Designing a minibinder against an XRE family regulator

The target is an XRE family transcriptional regulator from Bacillota: MNRLKELRKKKGLTQVKVQIETGIDQADYSKMEHGKRYPTTEQAKELSFLFETSLDYIYGITDDPTPYPRSKNAVPKKKRKDSEPKI

The starting binder has 72 residues: SLKNLSKSQYAKIFRRNLKELAKQSESLELMVKDLYESPKEMEEAIDIFAKAMKAGGKSPMEAALLALKMVV

Predicted complex (target, then binder):
């Protein structure tokens, strides 16, 4: 089950806006919404930040969209210090 | 002139150009399919397309791509 389209529309975002916010190429993102491509680990984390939800919800493992509490070091790519891990 | 068309005429031209866009790449094909699944977004995209055509400076293909990206 692919929830990316639902999550994007709930936030009122276009696919181009997702690219602006996450750095994910719009064409690749379009394929992810249709299950023709899987996000990398880093891309999935960026989407979880943008959509304010868990990786489990994105991958369809849970039906609860509520995000889990975040580590202090779990920040979007745009807000990271140079020394922080990007995993 | 492409500036004096009815909404139904713009819709017809828009859909013709969407068909051509969908041939250009898989991502465009998927975006076009998404647009056809939502009558509300299709109506919004037709309005954007018509405004872009009335403003001038864009080919129908360029205006259709703009409208597609603005709603999908």
């Amino acid at each position: 089950m692919n929830r990316l389209k639902e999550l994007r529309k709930k936030k009122g975002l276009t696919q181009v806006k997702v690219q602006i916010e996450t750095g994910i190429d719009q064409a690749d993102y379009s394929k992810m919404e249709h299950g023709k491509r899987y996000p990398t680990t880093e891309q999935a984390k960026e989407l979880s930040f943008l959509f304010e939800t868990s990786l489990d919800y994105i991958y369809g493992i849970t039906d609860d969209p509520t995000p889990y509490p975040r580590s202090k070091n779990a920040v979007p790519k745009k807000k990271r210090k140079d020394s922080e891990p990007k995993i | 002139s492409l500036k004096n068309l009815s909404k139904s005429q713009y819709a017809k031209i828009f859909r013709r150009n969407l068909k051509e866009l969908a041939k250009q790449s898989e991502s465009l094909e998927l975006m076009v399919k998404d647009l056809y699944e939502s009558p509300k977004e299709m109506e919004e995209a037709i309005d954007i397309f018509a405004k872009a055509m009335k403003a001038g400076g864009k080919s129908p293909m360029e205006a259709a791509l703009l409208a597609l990206k603005m709603v999908v």

The site is largely helical and rich in basic side chains, including target K5, R8, K9, K31 and K36. The binder meets it mainly with its second helix, helped by its third helix and C-terminal end. All structures and outcomes here are computed, not measured, with each effect coming from a comparison of predicted interfaces. Every variant is made from and judged against the current lead, initially the starting binder, and all substitutions are in the binder.

With L to A at position 30 and E to Q at position 37, would you expect a stronger or weaker binder? Weaker, in the prediction. L30 lies against target K31, H34 and K36, and E37 forms a salt bridge with target K5. Losing bulk or charge could each explain why the variant has no reliable placement.

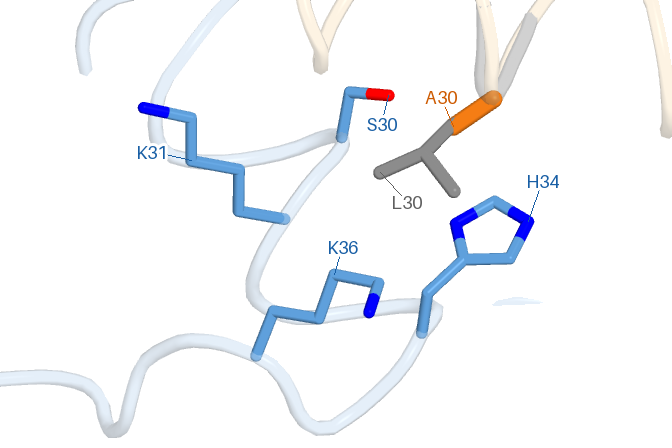
L30A near target K31, H34 and K36, overlaid on the earlier pose, with old side chains gray, new ones orange and target residues blue. Here and below, any dashes link polar atoms that lie close in one sampled model; a bond that most other predictions lack is treated as absent in the text.

Do Q to E at position 9 and V to I at position 72 affect binding? They seem to: predicted binding improves. Position 9, in the first helix, makes no steady contact either way. The larger I72 keeps a backbone hydrogen bond with target Q15 and now rests against that residue, but loses the bond to target R8. Contacts along the second helix shift too, so credit is hard to assign. This becomes the current lead.

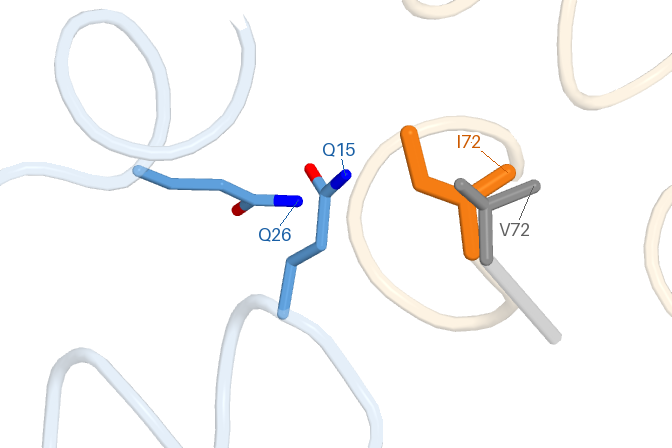
V72I with target Q15 and Q26.

How would you characterise L to T at position 30? Very unfavourable for predicted binding. Leucine covers target K31 and H34, whereas the threonine variant finds no convincing pose. A short, polar side chain probably cannot cover the ring and the lysine's hydrocarbon stem.

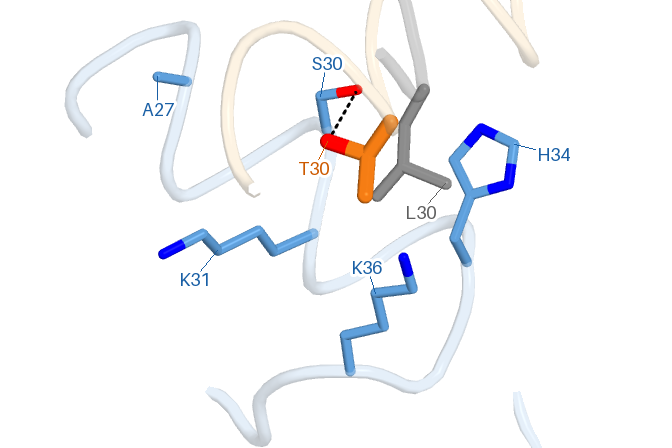
L30T with target K31, H34 and K36.

Take S to A at position 27, L to F at position 30 and I to V at position 72: stronger or weaker? Stronger, as modelled. Binder A27 touches target A27 and K31, as serine did. F30 reaches target K36 as well as K31 and H34, plausibly thanks to its broad ring. V72 keeps the backbone bond to target Q15, and salt bridges appear from binder E37 to target K5 and binder E41 to target K9. All three substitutions carry forward, with none individually credited.

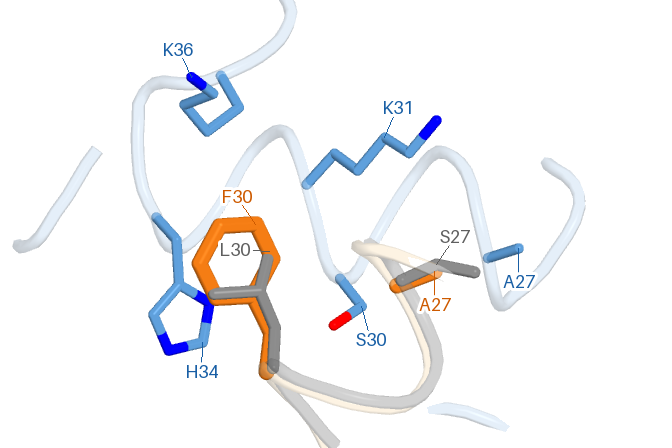
L30F and S27A with target A27, K31, H34 and K36.

Tell me whether F to S at position 30 and M to N at position 31 affect binding. Predicted binding weakens sharply. F30 covers target K31, H34 and K36, while M31 leans on target Q26 and S30. Smaller polar residues presumably strip away this nonpolar surface, and the pose becomes uncertain.

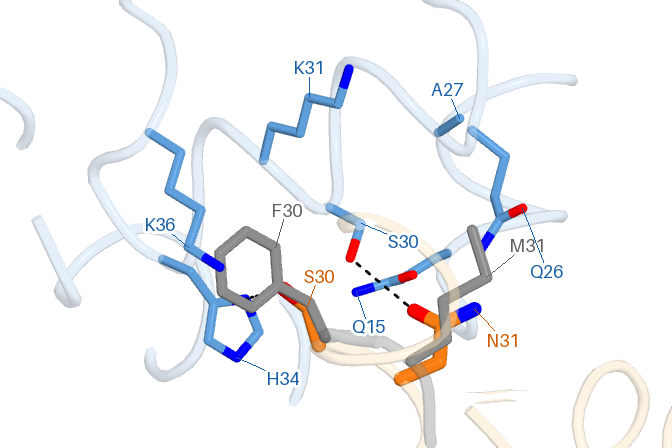
F30S and M31N with target Q26, S30, K31, H34 and K36.

What is the effect of D to Y at position 34? Modelled binding suffers badly. D34, in the second helix, pairs with target K5 and hydrogen-bonds to target H34, despite the like charge of target E33 nearby. With tyrosine there is no dependable pose, suggesting that a compact acid suits this spot better than a neutral ring.

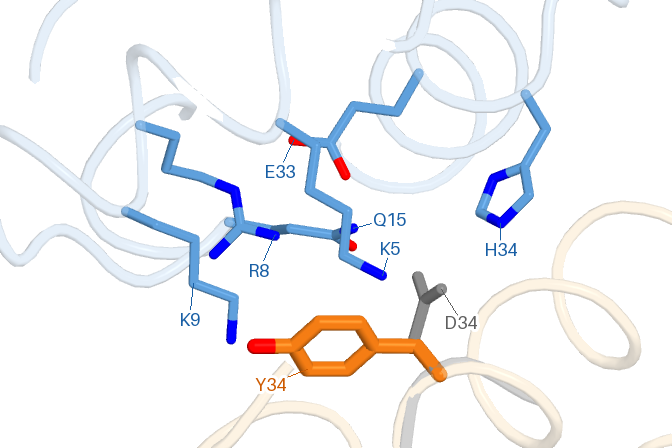
D34Y overlaid on the earlier pose, with target K5, E33 and H34.

Would D to L at position 34 and M to S at position 70 give a stronger or weaker binder? Much weaker, by prediction, with no clear placement. Leucine can form neither of the aspartate's bonds to target K5 and H34. M70 only grazes target T14, so position 34 is the likelier cause.

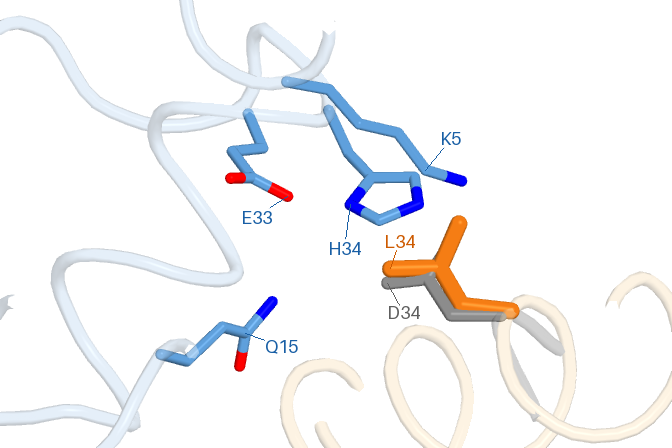
D34L overlaid on the earlier pose, with target K5, E33 and H34.

Do F to D at position 30 and A to V at position 63 matter? They seem to: computed binding drops steeply and the pose is in doubt. An acid might look suitable beside target K31 and K36, but it probably cannot replace the ring's packing. A63, in the fourth helix, has no lasting target contact, though valine could disturb the fold.

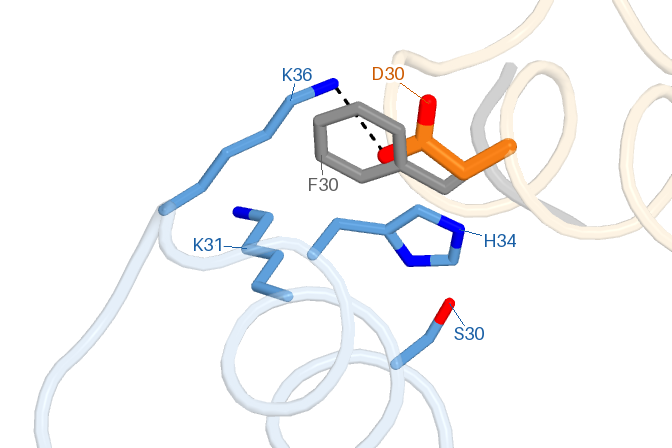
F30D with target K31, H34 and K36.

Characterise E to S at position 26 together with E to R at position 37. Strongly unfavourable in the model, which cannot place the binder reliably. Serine shortens a side chain that rests on target K36, and arginine puts a positive charge where E37 pairs with target K5, probably turning attraction into repulsion.

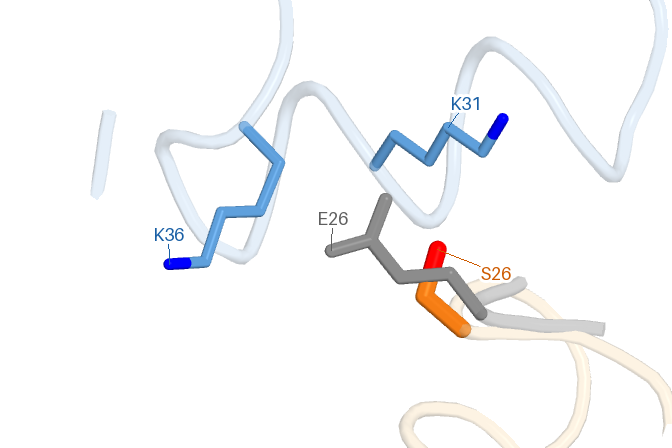
E26S with target K31 and K36.

With S to D at position 38, is the binder stronger or weaker? Stronger, the prediction says. S38, in the loop between the second and third helices, has no steady partner, but D38 forms a salt bridge with target K9, already paired with binder E41. This substitution stands alone, so the new charge pair is the likely reason. The variant becomes the current lead.

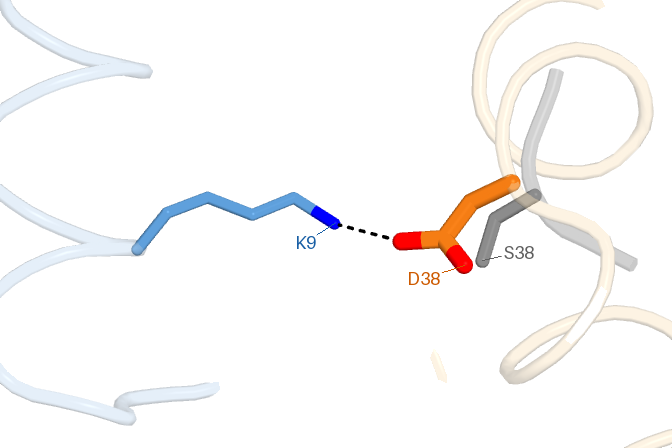
S38D with target K9.

Tell me whether F to L at position 30 and M to H at position 31 change binding. Predicted binding weakens greatly. Leucine keeps target K31 and H34 but misses K36. Histidine still touches target Q26 and swaps packing against target S30 for a hydrogen bond, while binder A27 loses target K31. Leucine served in earlier leads, so the histidine may share the blame.

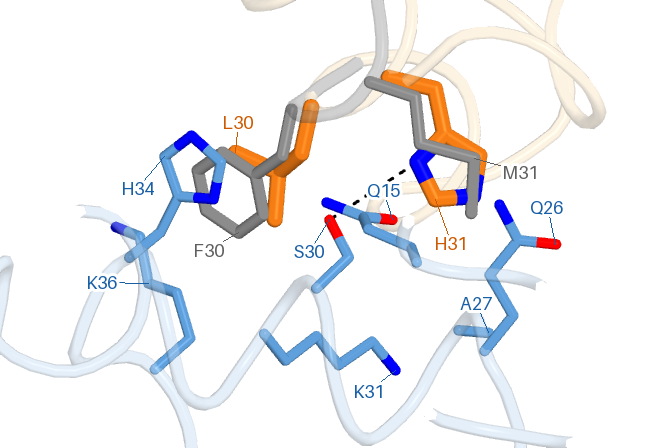
F30L and M31H with target Q26, S30, K31, H34 and K36.

How do K to Y at position 69 and V to F at position 72 fare? Very poorly for predicted binding, with no trustworthy pose. In the current lead, K69 and V72 nestle against target Q26 and Q15 respectively, each with a hydrogen bond from its backbone. Aromatic rings may crowd that close approach.

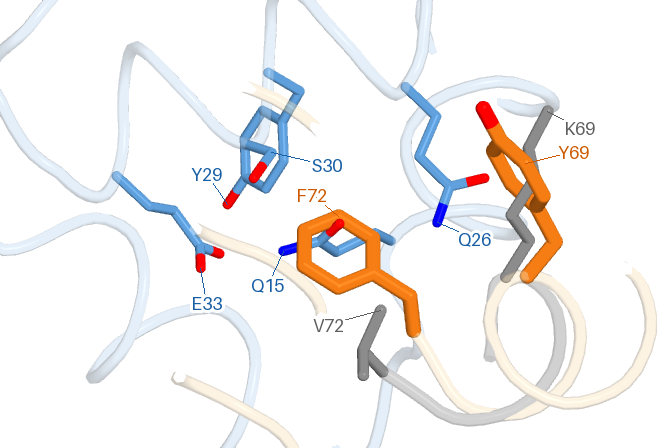
V72F and K69Y overlaid on the earlier pose, with target Q15 and Q26.

Make E to Y at position 26, D to L at position 34 and K to S at position 69: stronger or weaker? Far weaker, as computed, and the placement is unresolved. The side chains meeting target K36, K5, H34 and Q26 change together. Losing D34 fits the earlier results but is not isolated here.

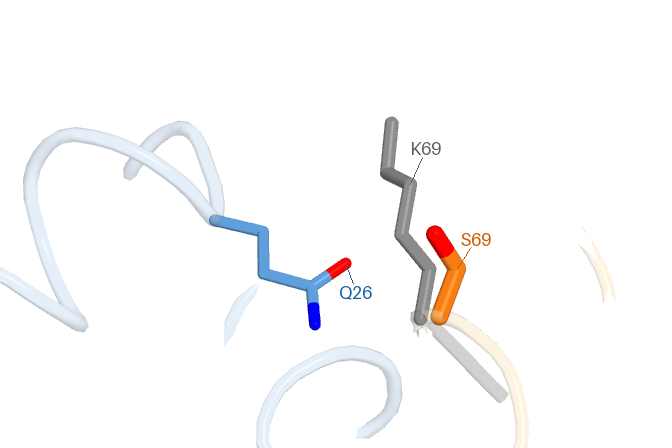
K69S overlaid on the earlier pose, with target Q26.

Do E to Q at position 26, F to K at position 30 and E to W at position 41 affect binding? It appears so: modelled binding falls heavily, without a settled pose. Position 26 loses its charge beside target K36, lysine replaces the ring amid target lysines, and tryptophan cannot keep the salt bridge to target K9. Each plausibly worsens the charge match.

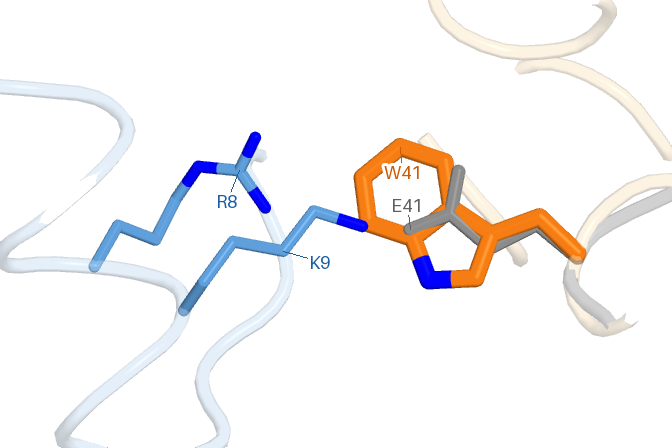
E41W overlaid on the earlier pose, with target R8 and K9.

What is the effect of E to Y at position 26, A to W at position 27 and F to V at position 30? Predicted binding suffers severely, and no pose is convincing. Tyrosine removes the acid by target K36, tryptophan may not fit against target A27 and K31, and valine probably covers less than phenylalanine.

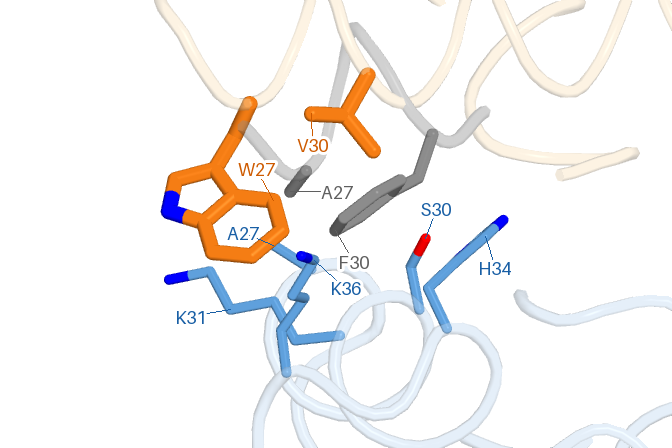
A27W and F30V with target A27, K31, H34 and K36.

Would A to S at position 27 and V to L at position 71 strengthen or weaken binding? They weaken it markedly in the prediction, leaving the pose uncertain. Alanine touches target A27 and K31, but so did serine in an earlier lead, and V71 merely brushes target T14. The contacts do not explain so large a loss.

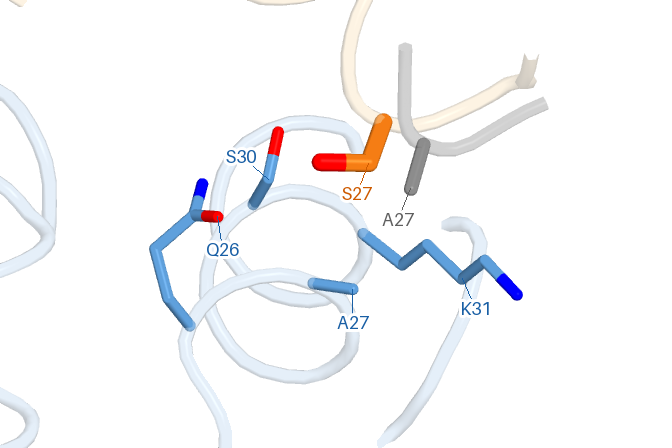
A27S with target A27 and K31.

Tell me whether E to R at position 26, D to E at position 38 and M to R at position 70 affect binding. Computed binding weakens drastically, with no secure placement. Arginine may repel target K36, and the longer acid may meet target K9 less well. M70 only skims target T14 and V16, but arginine there adds further positive charge.

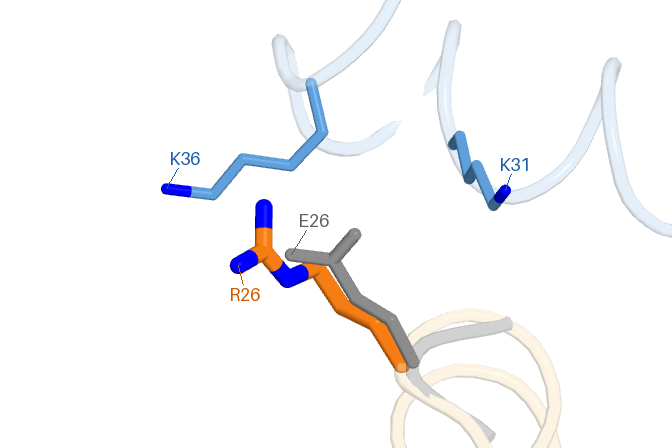
E26R with target K31 and K36.

Characterise E to R at position 26, E to K at position 41 and V to L at position 72. Highly unfavourable for predicted binding, and the pose is unreliable. The acids facing target K36 and K9 become bases, which suggests repulsion. Any effect of leucine beside target Q15 cannot be separated out.

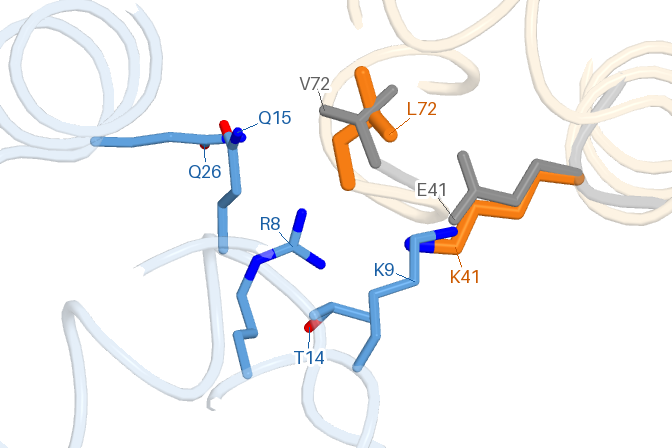
V72L and E41K overlaid on the earlier pose, with target K9 and Q15.

The best design is the variant that introduced D38. It is predicted to bind far better than the start, with a confidently modelled interface, and carries Q to E at position 9, S to A at position 27, L to F at position 30 and S to D at position 38: SLKNLSKSEYAKIFRRNLKELAKQSEALEFMVKDLYEDPKEMEEAIDIFAKAMKAGGKSPMEAALLALKMVV

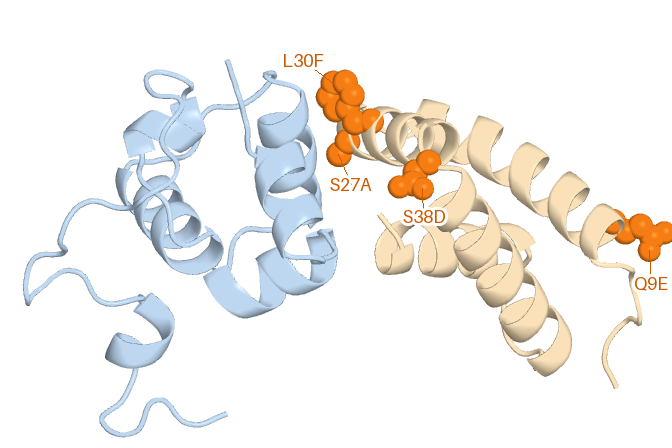
The final complex, with the target pale blue, the binder pale orange and side chains that differ from the start as orange spheres.

What does this target want? The predictions favour a large hydrophobic side chain at binder position 30, with phenylalanine covering target K31, H34 and K36, flanked by a small residue at 27 and methionine at 31. They also favour acids: D34 and E37 for target K5, and D38 and E41 for target K9. The best design keeps E26 against target K36, K69 against target Q26, and V72 against target Q15, where isoleucine also serves.

Substitutions tried alone give the firmest lessons: keep D38, and avoid threonine at 30 and tyrosine at 34. Combined substitutions argue more tentatively against other small or charged residues at 30, bulky rings at 27, 69 or 72, and positive charges facing the target's lysines.